# Reading a minibinder's interface with a MarR-type protein

The target is a bacterial HTH marR-type domain-containing protein, possibly just one domain of it: MADNTTVDESLDVITDALLTASRLLMAISARSVGQVDETITIAQFRTLVILSNRGPVNLATLAGLLGVQPSATGRMVDRLVAAGLIDRLPHPTSRRELLAALTARGRDVVHQVTAHRRTEIAAIVAKMPPAERHGLVRALTAFTAAGGEPDVHLDADIDL

The starting design is a 64-residue minibinder: GDELRERLRELVDRFFREHPGLSPAVLEFEFMMRYGDDPDLGLDEDDYDFIDDLFDDYAERRRR

Computed backbone of the complex, before any changes:
């Protein structure tokens, strides 16, 4: 009985392919961030993207979304405020809470990095055989749905 | 513990010193690719937060 081995190898191969693709996409992101603003880190950029997608959030929510301890999140937010990329806004229902929100400069950084990422990704896709491009959309859509990721249209939101 | 944190500080410092033309984002990516899953280091979530702080500190220094 070797049929289970074939199924397990197919899943492992697919998983490895996704891990390789993830490394490429992360490298593209790191280069794109560096080309737009040589002073920000990947962790800082992740914070800007979260705020772009979610709008203003309090520190505890941001820490949870980042997977980072609240104290480390607070220090990162302080640095991003000092850099003019984030502001603190009053919480609508609590005078003692503040919300982290993008500034116009912070939104501009997200837009510029996303545009650079789109250009690099598009160039890679253009090198793919056309038949593989069609299957890629369906496969990636199924993968992100299975992972519970809602339709995040960061590029569409930023473009519009 | 403390010995790992000092080692991480030394490694990050070296990355910035030896690669002045690379952005903090690229250095952070390369550092995490090399060391992030290294079983000999045994990094935990608090260590990743510490590394984030280190990269933030060095990036801030480049701003002047």

The binder sits on the target through its second and third helices. In helix 2, Ala25, Val26, Phe29 and Met33 lie along the target helix running through Arg23 and Ala30, while Pro24 meets the following loop. Helix 3 presents aspartates to the target's Gln44, Gln69, Arg75 and Arg79. All structures and binding outcomes here are computed predictions, not measurements.

## 1. Position 24

The first candidate changes proline 24 to valine. The proline rests against the target's loop residues Glu38 and Thr39.

Should the binder carry this valine, its predicted affinity rises sharply, and the candidate becomes the baseline. Val24 makes a backbone-to-backbone hydrogen bond with target Glu38 and also reaches Thr41. The likely reason is that valine has the amide hydrogen that proline lacks.

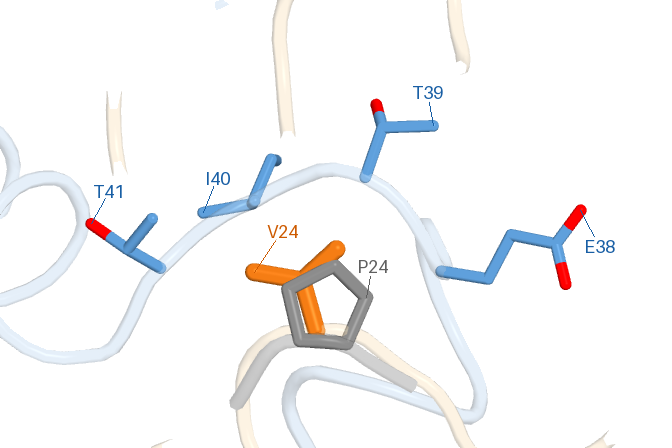
Proline 24 to valine beside target Glu38, Thr39, Ile40 and Thr41, with the old side chain gray, the new one orange and target residues blue. Each close-up shows one of several predicted models, with close polar atoms joined by dashes; only those that persist from model to model count as bonds in the text.

## 2. Positions 52, 56 and 59

In helix 3, aspartate 52 goes to isoleucine, aspartate 56 to methionine and alanine 59 to leucine. Asp56 hydrogen-bonds to target Thr41 and Gln44 and pairs with Arg79; the other two only graze the surface.

The model says these substitutions weaken the interface. Ile52 meets target Thr41 and Met56 meets Thr39, but the polar bonds at 56 vanish, as does the salt bridge from binder Asp53 to target Arg75. Three hydrophobic side chains together may suit this polar patch poorly.

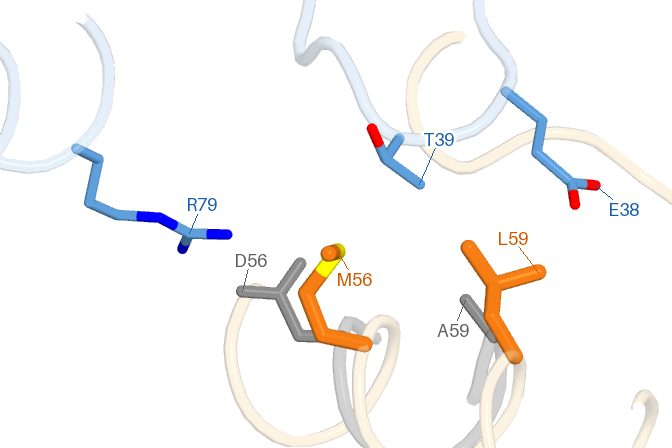
Aspartate 56 to methionine and alanine 59 to leucine near target Glu38, Thr39 and Arg79, with the old binder laid onto the new pose.

## 3. Position 28

Helix 2 is changed by glutamate 28 to leucine. The glutamate lies against target Ile42 and hydrogen-bonds to its backbone.

What follows for predicted binding is severe impairment, and the model cannot place the binder reliably. Leucine's side chain cannot accept a hydrogen bond, which suggests that this bond anchors the helix.

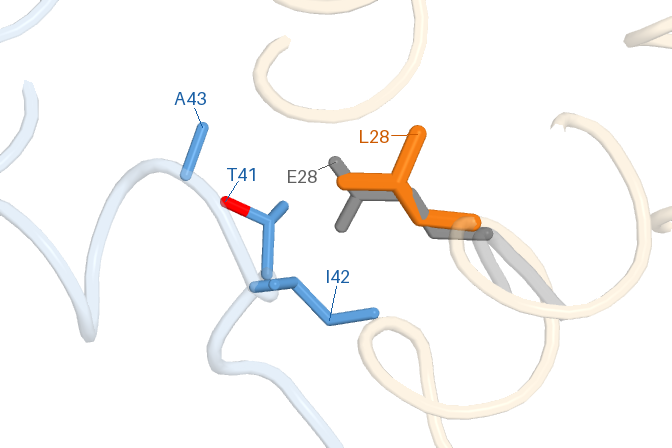
Glutamate 28 to leucine, laid onto the earlier pose, near target Thr41, Ile42 and Ala43.

## 4. Positions 53, 56 and 60

This candidate takes aspartate 53 to proline, aspartate 56 to glutamate and glutamate 60 to proline. Asp53 forms a salt bridge with target Arg75, and the other two with Arg79.

With these substitutions, affinity is expected to fall. Glu56 keeps its bridge, but neither proline makes much contact. Lost charge pairs and a proline-strained helix are both plausible causes.

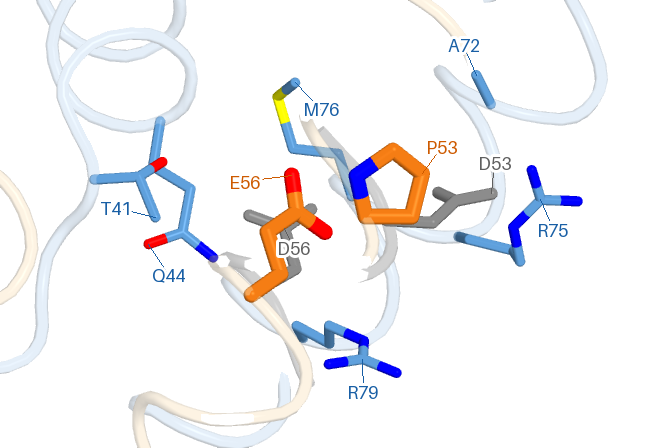
Aspartate 56 to glutamate and aspartate 53 to proline near target Gln44, Arg75 and Arg79.

## 5. Positions 24, 29 and 46

Here valine 24 goes to isoleucine, phenylalanine 29 to leucine and aspartate 46 to leucine. Val24 holds the target loop, Phe29 covers target Met26, Ala27 and Ala30, and Asp46 brushes target Gln69.

The model predicts a weaker interface. Ile24 and Leu29 keep the old partners, Ile24 adds target Ile40, and Leu46 settles against Gln69. The contacts do not explain the loss.

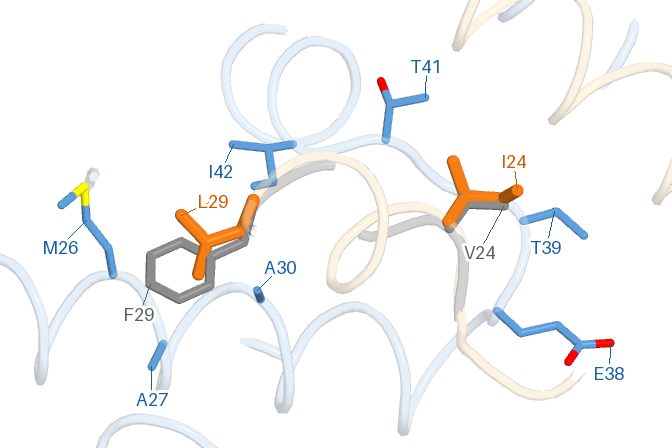
Valine 24 to isoleucine and phenylalanine 29 to leucine near target Met26, Ala27, Ala30, Glu38 and Thr39.

## 6. Positions 49, 56 and 63

The substitutions are aspartate 49 to methionine, aspartate 56 to asparagine and arginine 63 to isoleucine. Asp49 touches target Ala72, Asp56 bonds to target Thr41, Gln44 and Arg79, and Arg63 hydrogen-bonds to target Thr39 and Gln44.

The computed result is impaired binding. Met49 adds target Val68, but Asn56 cannot form the salt bridge and Ile63 finds no lasting partner. Losing the arginine's bonds may loosen the end of helix 3, though that effect is not isolated.

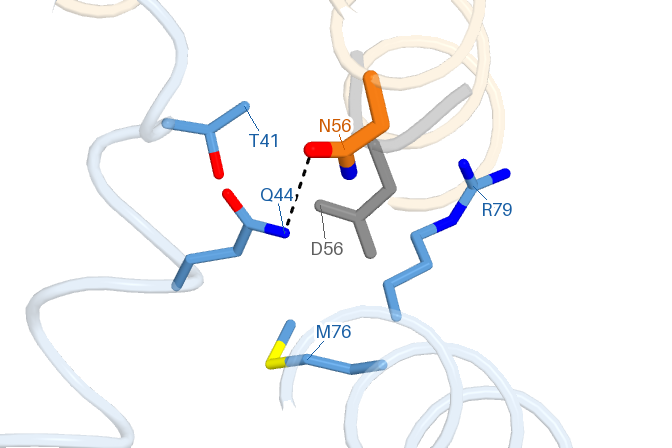
Aspartate 56 to asparagine near target Thr41, Gln44, Met76 and Arg79.

## 7. Position 23

In the loop before helix 2, serine 23 goes to isoleucine. The serine sits against target Gly34 and Glu38.

Should the binder carry isoleucine here, its predicted affinity drops steeply. No dependable pose emerges, so the cause is uncertain. A branched side chain may not fit, or serine may be needed to cap the helix.

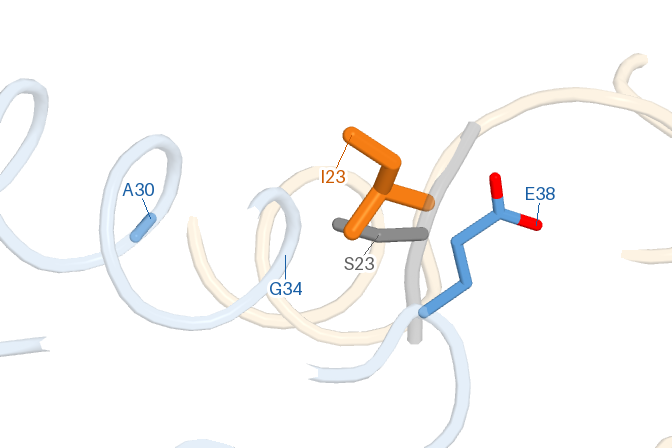
Serine 23 to isoleucine near target Ala30, Gly34 and Glu38.

## 8. Positions 35, 49 and 56

This candidate changes tyrosine 35 to phenylalanine, aspartate 49 to glutamate and aspartate 56 to glycine. Tyr35 has no regular partner, Asp49 touches target Ala72, and Asp56 bonds to target Thr41, Gln44 and Arg79.

The model says the set strengthens the interface, and all three join the baseline. Glu49 reaches target Val68 and hydrogen-bonds to the backbone of Gln69, while Phe35 stays clear and Gly56 hardly makes contact. Glutamate's longer reach may supply the gain. Asp56's bonds are evidently dispensable in this combination.

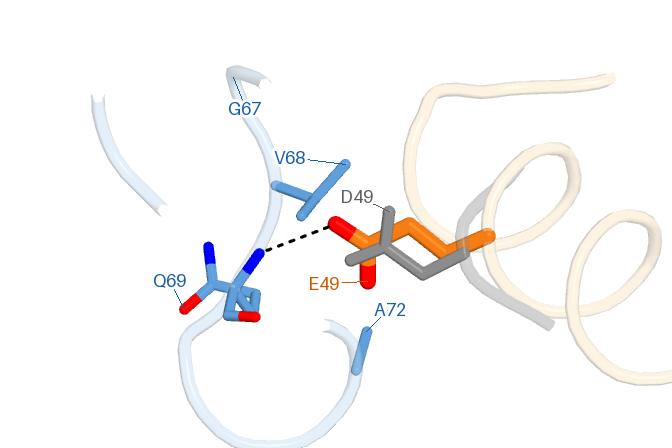
Aspartate 49 to glutamate near target Gly67, Val68, Gln69 and Ala72.

## 9. Positions 53, 59 and 63

The binder is changed by aspartate 53 to asparagine, alanine 59 to glutamine and arginine 63 to lysine. Asp53 now pairs with target Arg75 and Arg79, Ala59 skims the target loop, and Arg63 hydrogen-bonds to Thr39 there.

What follows is a large loss in predicted binding. Gln59 gains a hydrogen bond to target Gln44, but Asn53 trades salt bridges for hydrogen bonds and Lys63 scarcely reaches the target. The missing charge at 53 and guanidinium at 63 could both contribute.

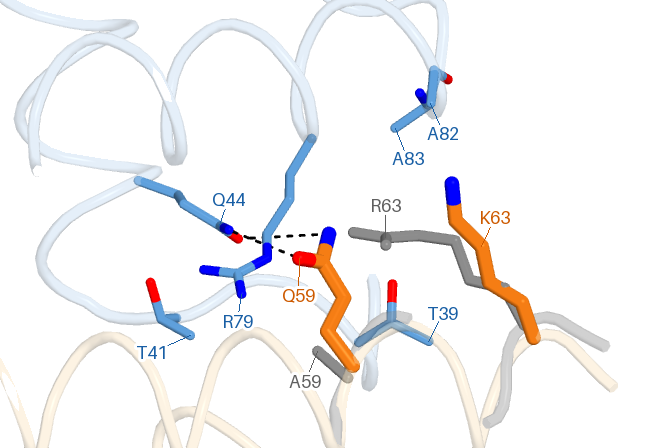
Arginine 63 to lysine and alanine 59 to glutamine near target Thr39, Gln44, Ala82 and Ala83.

## 10. Positions 29, 53 and 60

Now phenylalanine 29 goes to methionine, aspartate 53 to tyrosine and glutamate 60 to aspartate. Phe29 covers the patch around target Ala27, Asp53 pairs with target Arg75 and Arg79, and Glu60 with Arg79.

If the binder carries all three, its modelled affinity falls a long way. Met29 and Asp60 keep their partners, whereas Tyr53 loses both salt bridges. Charge at 53 is again a suspect, although losing the ring at 29 may also matter.

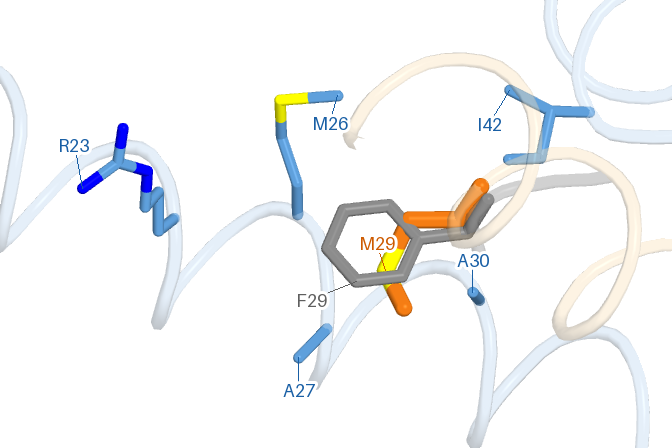
Phenylalanine 29 to methionine near target Met26, Ala27 and Ala30.

## 11. Positions 33, 52 and 53

The substitutions are methionine 33 to glutamate, aspartate 52 to methionine and aspartate 53 to glutamate. Met33 leans on target Arg23, Asp52 on target Ala43, and Asp53 pairs with target Arg75 and Arg79.

The model finds a stronger interface, and this becomes the baseline. Glu33 forms a salt bridge with target Arg23, Met52 spreads over target Ala43, Val68 and Met76, and Glu53 keeps the bridge to Arg75 as binder Asp57 picks up Arg79. Better charge matching and hydrophobic burial probably share the credit.

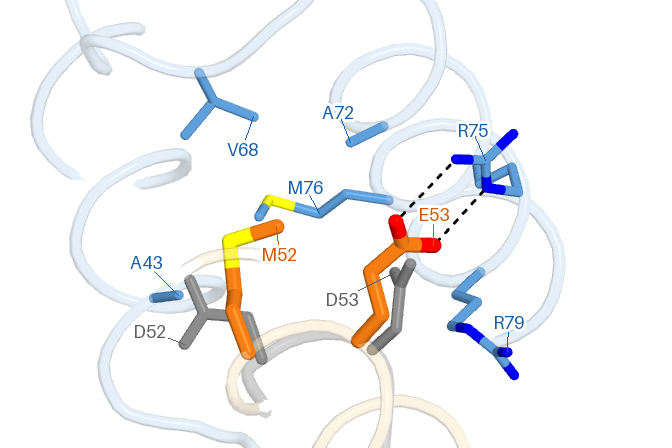
Aspartate 53 to glutamate and aspartate 52 to methionine near target Ala43, Val68, Arg75 and Met76.

## 12. Positions 25, 29 and 55

This candidate takes alanine 25 to isoleucine, phenylalanine 29 to tryptophan and phenylalanine 55 to lysine. Ala25 nestles against target Ala30 and Val33, Phe29 against target Met26, Ala27 and Ala30, and Phe55 just grazes target Thr41.

The predicted consequence is badly impaired binding, with no convincing arrangement of the complex. Extra bulk may hold helix 2 off the target, and the lysine may disturb the binder's own packing.

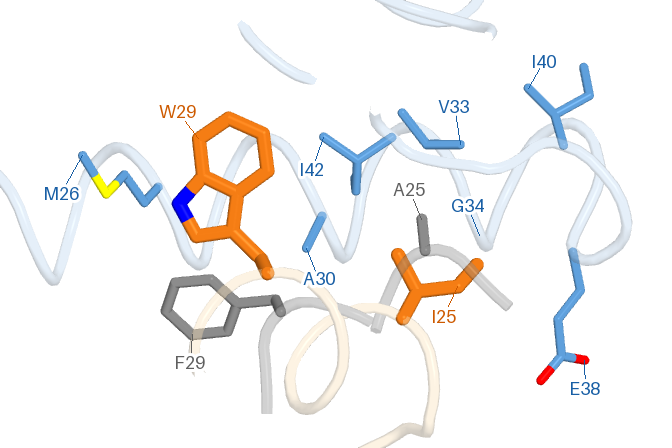
Phenylalanine 29 to tryptophan and alanine 25 to isoleucine near target Met26, Ala30, Val33 and Ile42.

## 13. Positions 19, 22 and 62

Here histidine 19 goes to asparagine, leucine 22 to lysine and arginine 62 to lysine. The first two are loop residues outside the interface, while Arg62 brushes target Glu38 and Thr39.

Should the binder carry these, its expected affinity holds about steady, and they are not kept. Lys62 gains a salt bridge to target Glu38, perhaps too exposed to water to count for much.

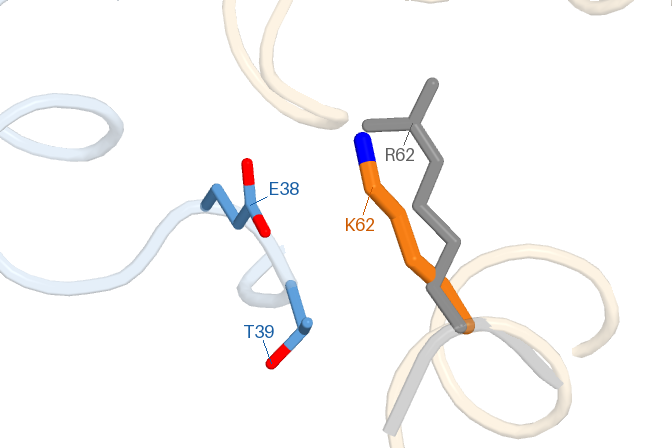
Arginine 62 to lysine near target Glu38 and Thr39.

## 14. Position 13

In helix 1, aspartate 13 goes to serine. The aspartate has no persistent contact with the target.

The model says this leaves the interface essentially intact, and the baseline stays. Ser13 is equally uninvolved, which probably explains the result. Binder Arg63 loses its hydrogen bond to target Gln44 at no evident cost.

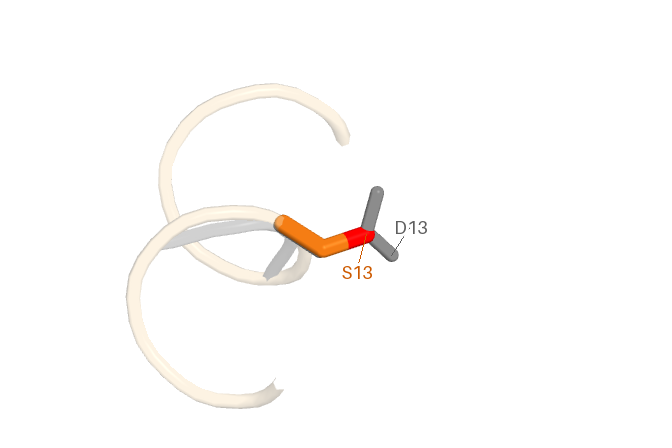
Aspartate 13 to serine, with no target residue close enough to draw.

## 15. Positions 2, 40 and 48

The binder is changed by aspartate 2 to alanine in helix 1, aspartate 40 to glutamate in a loop and tyrosine 48 to phenylalanine in helix 3. None of the originals engages the target consistently.

What follows for predicted binding is little net effect, so the baseline is retained. The likely reason is that the replacements also stay outside the interface.

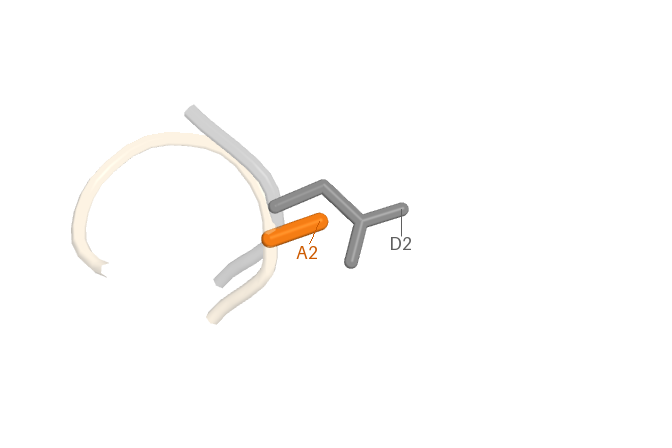
Aspartate 2 to alanine, with no target residue near enough to show.

## 16. Positions 28, 29 and 62

This candidate changes glutamate 28 to arginine, phenylalanine 29 to tyrosine and arginine 62 to glycine. Glu28 bonds to the backbone of target Ile42, Phe29 covers target Met26, Ala27 and Ala30, and Arg62 skims the target loop.

With these substitutions, computed affinity falls sharply, and the binder's placement becomes unreliable. Arginine, like leucine, cannot replace glutamate as a hydrogen-bond acceptor. That may be enough to explain the loss, though the other substitutions could add to it.

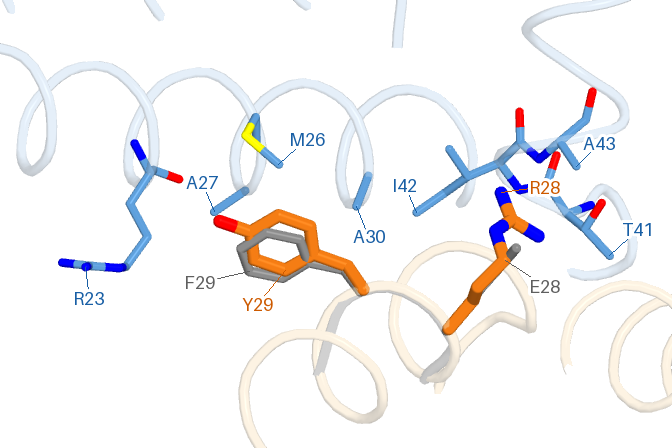
Phenylalanine 29 to tyrosine and glutamate 28 to arginine, laid onto the earlier pose, near target Met26, Ala30, Thr41 and Ile42.

## The final design and what the target favors

The best design is candidate 11: GDELRERLRELVDRFFREHPGLSVAVLEFEFMERFGDDPDLGLDEDDYEFIMELFGDYAERRRR

It carries Val24 from candidate 1, Phe35, Glu49 and Gly56 from candidate 8, and its own Glu33, Met52 and Glu53. Its interface is confidently modelled, and it is predicted to bind far better than the start.

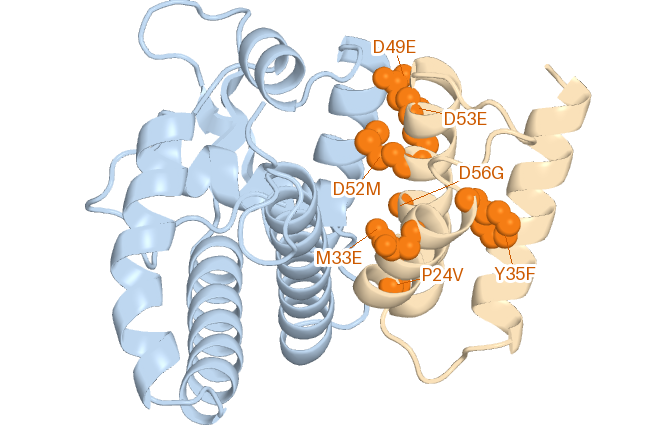
The final complex, with the target pale blue, the binder pale orange and side chains that differ from the start as orange spheres.

Around the binder's helix 2, the predictions favor hydrogen bonds to the target's backbone and a close fit. Single substitutions give the firmest support, for serine at 23, valine rather than proline at 24, and glutamate at 28. Combined substitutions suggest keeping 25 small and 29 as phenylalanine, with an acid at 33 facing target Arg23.

On helix 3, where all the evidence comes from combinations, they favor glutamate at 49, methionine at 52 over the target's hydrophobic patch, acids at 53, 57 and 60 facing target Arg75 and Arg79, and arginine at 63 for target Thr39. Position 56 can be as small as glycine.

The predictions argue against bulk at binder positions 23 and 25, removing the acid at 28 or 53, replacing Phe29 or Arg63, and prolines within helix 3. Candidates altered only outside the interface make little difference.